User: The target is a bacterial 3-hydroxylacyl-ACP dehydratase.

Target sequence: MQLNQKEIEALIPHSGAMSLLNEVLKWDEDHIICLANSHRSKHNPLRYENTLSSVCGVEYAAQAMAVHGALSKGDPDEEPRPGYLASIKNLDLLVSSLDDIESDLMIEAELLMRDKEFLVYQFRVLSEDLNLLSGRAIISIKGSSIN

Starting minibinder: QYLYLYNFNGKLLARVPLKNPKSADINAYIVGEDEDGNFSVYVEAKYITDDDEPEEVEGYYYYAGPDAPPKDADKLTEEQLEKAKKQKERLDSI

Predicted structure:
Amino acid sequence: MQLNQKEIEALIPHSGAMSLLNEVLKWDEDHIICLANSHRSKHNPLRYENTLSSVCGVEYAAQAMAVHGALSKGDPDEEPRPGYLASIKNLDLLVSSLDDIESDLMIEAELLMRDKEFLVYQFRVLSEDLNLLSGRAIISIKGSSIN
Amino acid sequence: QYLYLYNFNGKLLARVPLKNPKSADINAYIVGEDEDGNFSVYVEAKYITDDDEPEEVEGYYYYAGPDAPPKDADKLTEEQLEKAKKQKERLDSI
């Protein structure tokens, strides 16, 4: 199934320049693939000193995972719970900057595990089959209080 | 240069400062939240800077909002640090 940017913005609260994804190419129970072109925008809010560091790709991945979570609701009677990125593990940065990437970014996320408290994803961000960054994310779904 | 950690509502939770990383292996964990909604983060990173110098960062950071510099973890109480260590161990085990 494919989603455009308006459909993505309806699923997650990010809007305007902070809405980083342009399209969902496909998704299923355990996977999502998205495209983004916002790395080329000079108004990208993640820029620091006019540079978009590859570490900012984590936010692209986080938005893809949030979209996947919203699409994959199992229980229609379940109240929405805000999730947050509780941990990043093994974040490998393979390039230093996204600025020189002229083609679209492809964001891939795979759900490895789910329980009542956490979602675990493996993710990577690519362009034209070149790996730009990858990592594993732990999403907390119990809420924001952790102390 | 920063690693930004957001929740799914688009709220910025933390900014992890990194010195122009170009090749990196990073682990970051949100390990605490105080009564004002400010977060503490444990970071473990090994990376190469743009000047090809190795950098290694390990420690706790406290964040008081998107525009404020990270506060030193020395501002946390011993009880807060013990809770943060337990949460880091919990997240690390997943």

All structures and binding effects here are computed predictions, not laboratory measurements.

How would Tyr6Pro change the binder's interaction with the target?

Expert: It is predicted to strengthen it, so Pro6 is kept. In the binder's first strand, Tyr6 rests against the target's Met18 and Glu59. Proline keeps Glu59 and trades Met18 for Ala62, which the binder's Phe8 now also reaches. The smaller ring may let this stretch settle closer.

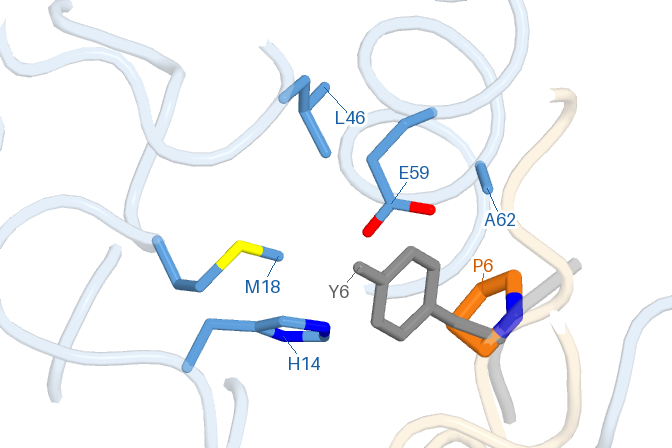
Tyr6Pro near the target's Met18, Glu59 and Ala62, with the old side chain gray, the new one orange and target residues blue. Throughout, dashed lines are the polar contacts of just the one model drawn; the text goes by what most predictions agree on, which may be fewer bonds.

User: Would Tyr2Leu with Arg90Lys make a stronger or a weaker candidate?

Expert: Stronger, by prediction, and both carry forward. Leu2, in the binder's first strand, lies against the target's Tyr48 as tyrosine did. In the binder's helix, Lys90 stays on the target's Phe118 and restores a salt bridge to Glu117 that arginine made in the starting design. That charge pair may help, but neither mutation is tested alone.

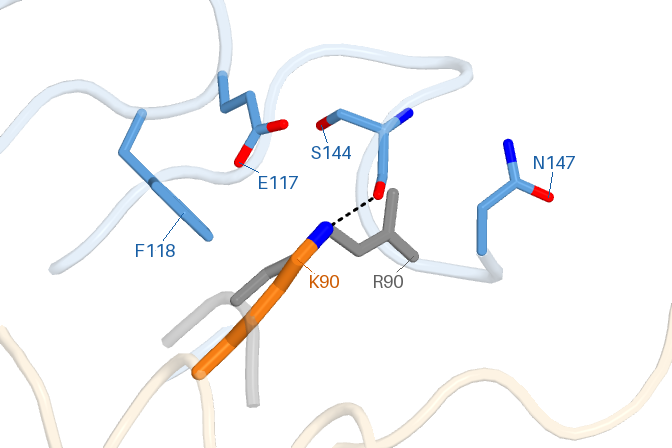
Arg90Lys beside the target's Glu117 and Phe118.

User: Does the Ile26Asn variant bind more tightly or more loosely than the best design so far?

Expert: Far more loosely, the predictions say. Ile26, in the binder's third strand, pairs backbone to backbone with the target's Ile88 and packs against it. Asparagine bonds instead to the target's Asn90 and Leu91, and the binder shifts. A polar side chain seems unable to hold the strands in the same alignment.

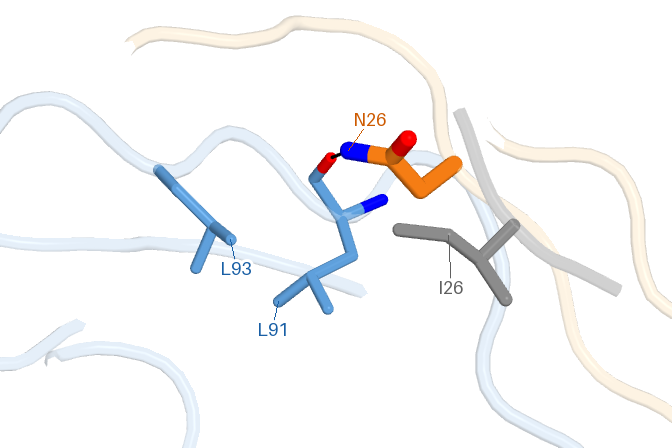
Ile26Asn near the target's Leu91 and Leu93, with the old binder laid onto the new pose.

User: Should Ile26Leu bind worse than the best design so far?

Expert: No, it is expected to bind about the same, and Ile26 stays. Leucine preserves the hydrogen bonds to the target's Ser87 and Ile88 but loses the packing against Ile88. That particular contact therefore looks dispensable when a similar hydrophobic residue maintains the strand pairing.

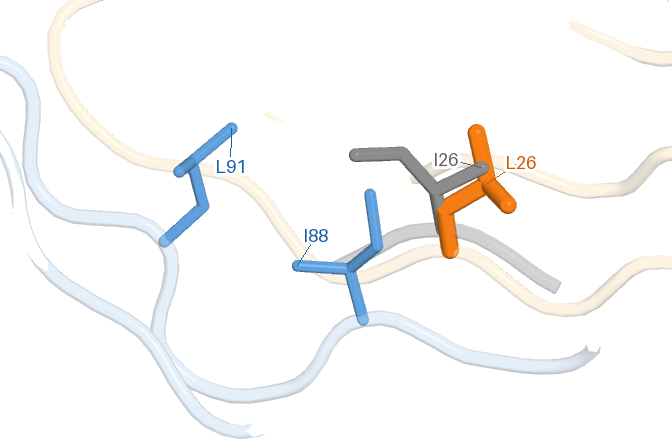
Ile26Leu beside the target's Ile88 and Leu91.

User: How would Ala28Leu with Gly59Ile change the interaction?

Expert: They are predicted to strengthen it, and both are kept. In the binder's third strand, Leu28 retains alanine's backbone pairing with the target's Ala86 and also reaches Tyr84, whose ring suits a larger nonpolar neighbor. Binder position 59, in the fifth strand, has no steady target contact before or after. Leu28 offers the more visible explanation, though Ile59 could help by stabilizing its strand.

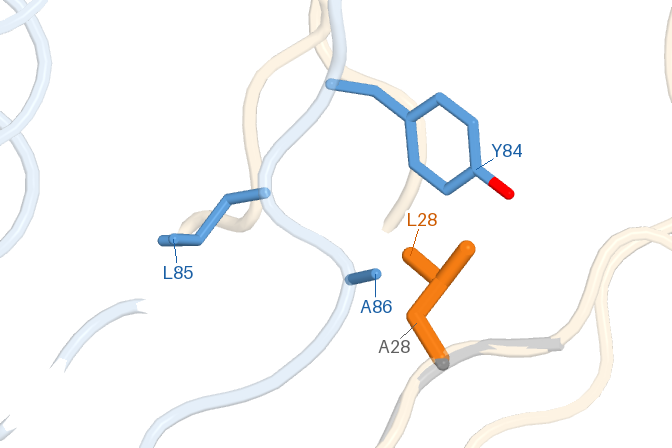
Ala28Leu beside the target's Tyr84, Leu85 and Ala86.

User: Would Leu18Pro with Asp25Pro be a stronger or a weaker candidate?

Expert: Far weaker, by prediction. Leu18, in the binder's second strand, only grazes the target's Val55, while Asp25, in the third, hydrogen-bonds to the backbone of the target's Asn90. The variant cannot be placed reliably, so its contacts are unknown. Proline lacks a backbone amide hydrogen and may disrupt either strand.

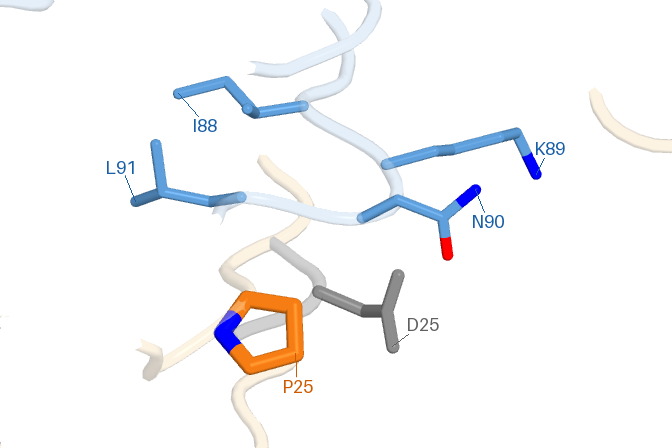
Asp25Pro near the target's Lys89, Asn90 and Leu91, with the variant laid onto the earlier design's pose.

User: Do Leu12Met and Ile94Pro together make binding tighter or looser?

Expert: Looser, as modelled. The binder's terminal Ile94 sits against the target's Phe118 and Ile138, and its backbone bonds to Arg136. Proline keeps the packing but loses that bond, and the binder's Leu91 loses its bond to the target's Lys89. In the binder's second strand, Leu12 just brushes the target's Glu59, and methionine makes no lasting contact. The lost bonds suggest proline is responsible, but it is not tested alone.

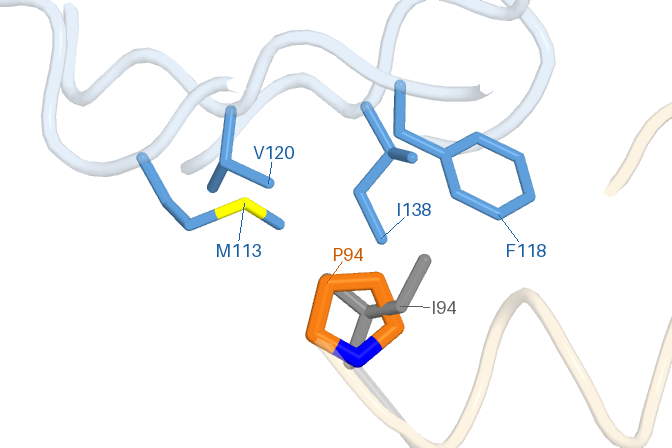
Ile94Pro near the target's Phe118 and Ile138.

User: Should Ala24Gly bind worse than the best design so far?

Expert: Yes, it is expected to bind worse. Ala24, in the binder's third strand, both pairs with and packs against the target's Leu91. Glycine still makes backbone bonds, to the target's Asn90 and Leu91, but has no side chain to pack. The missing methyl group and added flexibility probably both cost something.

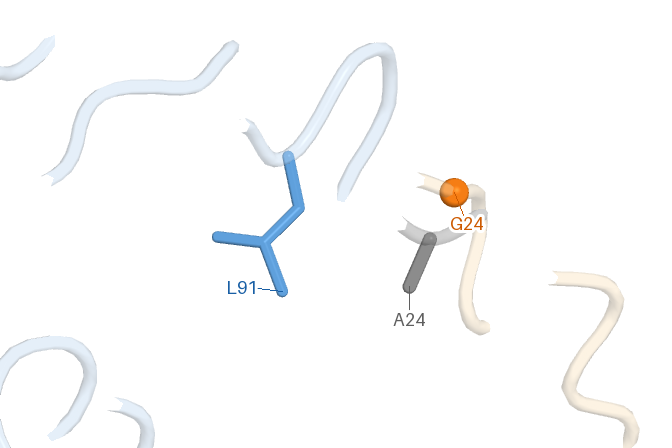
Ala24Gly beside the target's Leu91.

User: How would Phe8Pro with Asp92Asn change the interaction?

Expert: They are predicted to weaken it. From a binder loop, Phe8 nestles among the target's Ala62, Ala66, Gly83 and Ile139 and bonds to the Gly83 backbone. Proline leaves that pocket for the target's Pro82 and Tyr84. In the binder's helix, neutral Asn92 loses aspartate's salt bridge to the target's Lys89. Either loss could account for the result.

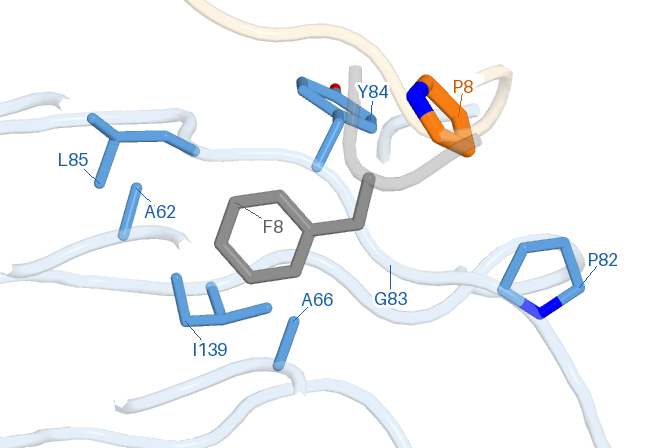
Phe8Pro among the target's Ala62, Ala66, Pro82, Gly83, Tyr84 and Ile139.

User: Would Asn9Ile with Leu91His be a stronger or a weaker candidate?

Expert: Weaker, the predictions suggest. The binder's loop residue Asn9 bonds to the backbone of the target's Asn147, whereas isoleucine meets Val58, Glu59 and Leu85 as the binder shifts. In the binder's helix, Leu91 covers the target's Ala86, Ser87 and Ile138 and bonds to Lys89, while the more polar histidine touches only Ala86 and Phe118. The binder's first strand also loses packing, and the two mutations' effects cannot be separated.

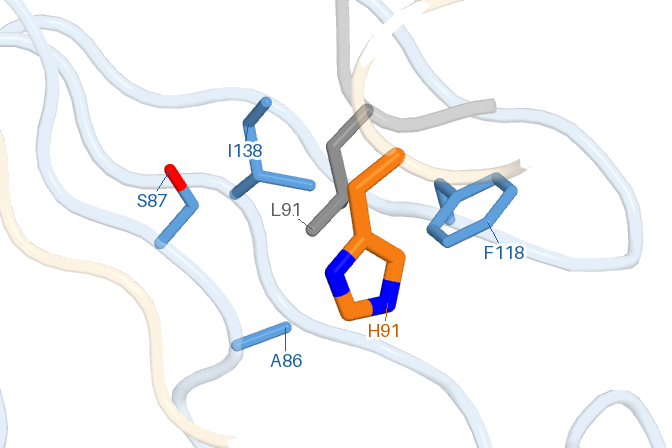
Leu91His near the target's Ala86, Ser87, Phe118 and Ile138.

User: Does Glu33Ala bind more tightly or more loosely than the best design so far?

Expert: Neither; it is modelled to bind about as well, and Glu33 stays. This residue in the binder's third strand hydrogen-bonds to the target's Ser145, while alanine has no steady contact. The bond seems to add little, perhaps because water can replace it.

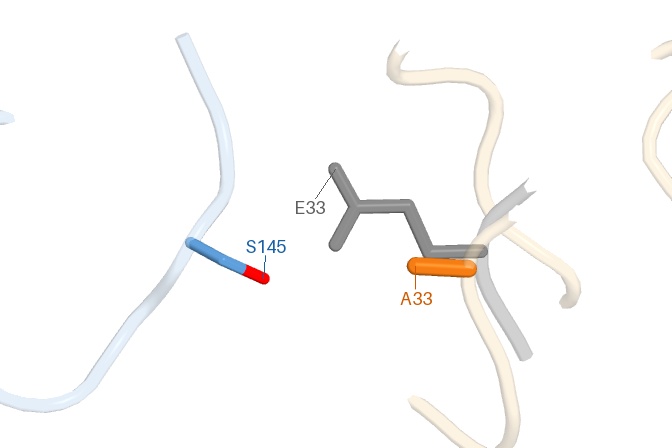
Glu33Ala beside the target's Ser145.

User: Should Gln1Asn with Ser23Phe bind worse?

Expert: Yes, far worse, by prediction. Gln1 opens the binder's first strand and hydrogen-bonds to the target's Ser53, which the shorter asparagine hardly reaches. In the binder's third strand, Ser23 skims the target's Leu91, and phenylalanine skims Leu93 instead. The binder shifts, losing backbone bonds to the target's Leu85 and Gly83. The local contacts alone do not explain so large a drop.

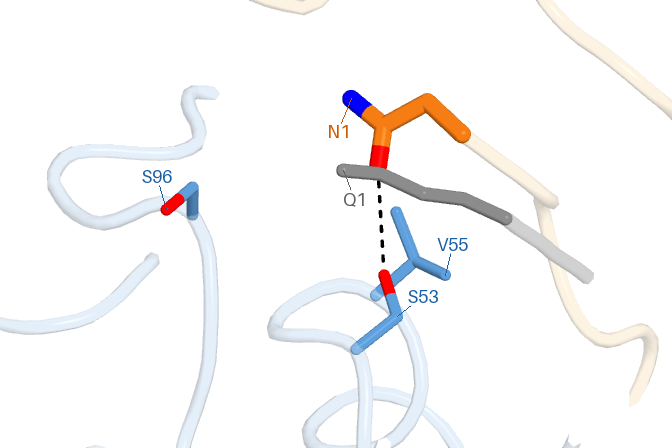
Gln1Asn near the target's Ser53, Val55 and Ser96.

User: How would Ile26Thr change the interaction?

Expert: It is predicted to weaken it greatly. As with asparagine, binder position 26 leaves the target's Ile88 to pair with Asn90 and Leu91, and the binder moves. Threonine branches like isoleucine but is smaller and polar. Since leucine is tolerated, hydrophobic bulk appears to matter more than branching.

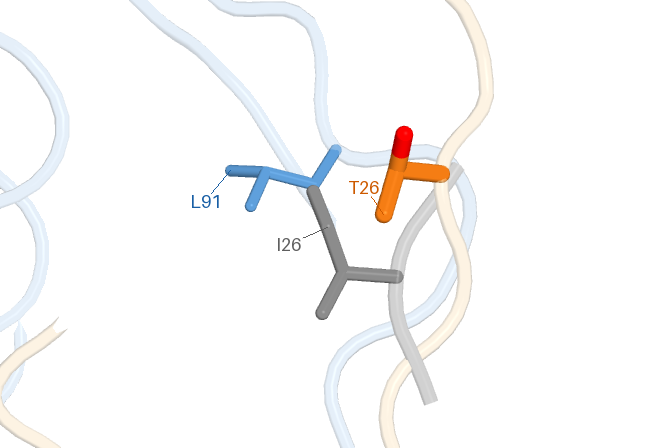
Ile26Thr near the target's Leu91, with the old binder laid onto the new pose.

User: Would Asn9Gln be a stronger or a weaker candidate?

Expert: Neither; it is predicted to be equivalent, and Asn9 stays. The longer amide gives up the hydrogen bond to the target's Asn147 and leans on Pro82 instead. The binder's loop apparently does not depend on that bond.

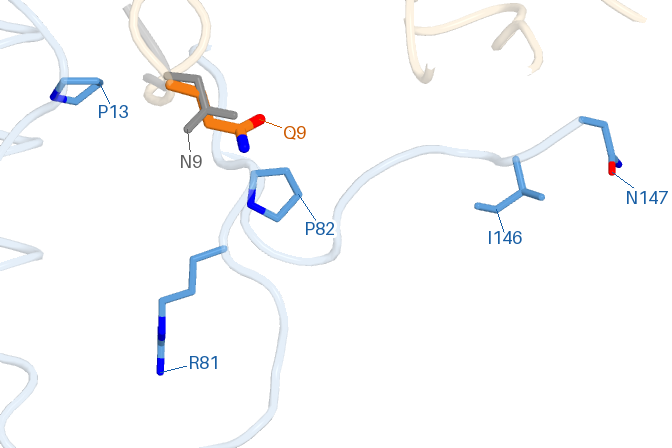
Asn9Gln near the target's Pro82 and Asn147.

User: Does Leu91Glu bind more tightly or more loosely than the best design so far?

Expert: Far more loosely, as modelled. Glutamate in the binder's helix touches the target's Phe118 and Ile138 but loses leucine's contacts with Ala86, Ser87 and Lys89. The binder's Pro6 also comes away from the target's Leu85. A charge is probably costly on this largely nonpolar patch, which fits the decline in the trial that includes histidine here.

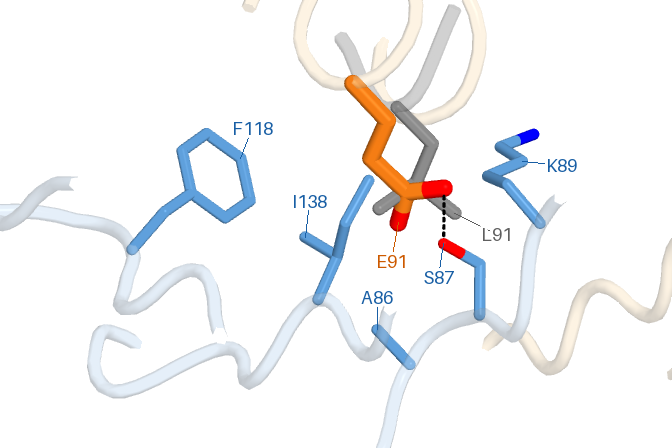
Leu91Glu near the target's Ala86, Ser87, Lys89, Phe118 and Ile138.

User: Which design is best overall, and what does this target want from a binder?

Expert: The best design carries Tyr2Leu, Tyr6Pro, Ala28Leu, Gly59Ile and Arg90Lys. It is predicted to bind far better than the starting design, with a confidently modelled interface.

Final sequence: QLLYLPNFNGKLLARVPLKNPKSADINLYIVGEDEDGNFSVYVEAKYITDDDEPEEVEIYYYYAGPDAPPKDADKLTEEQLEKAKKQKEKLDSI

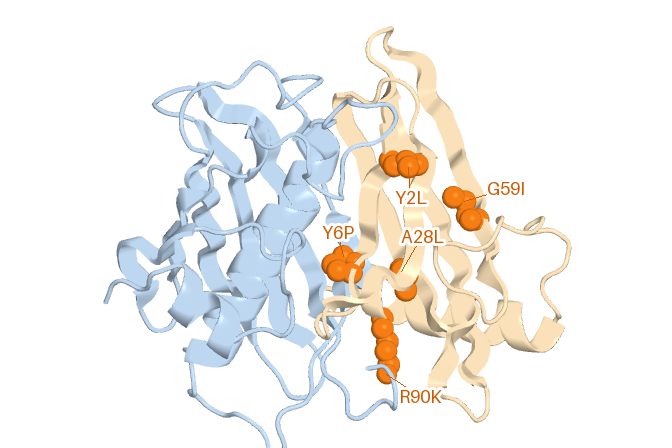
The final complex, with the target pale blue, the binder pale orange and side chains that differ from the start as orange spheres.

The predictions favor a binder whose third strand pairs with the target's backbone from Ala86 to Leu93. Along that binder strand, they prefer alanine to glycine at 24 and isoleucine or leucine at 26. Leucine at 28, introduced together with Ile59, adds contact with the target's Tyr84.

Elsewhere on the binder, they favor proline over tyrosine at 6 and a nonpolar leucine at 91, facing the target's Ala86 and Ile138. Paired mutations give less direct support for an aromatic ring at 8, isoleucine at 94, and Lys90 and Asp92 opposite the target's Glu117 and Lys89. The hydrogen bonds from binder positions 9 and 33 appear optional.

The predictions argue against polar side chains at binder position 26, a negative charge at 91 and, less certainly, proline in the second or third strand.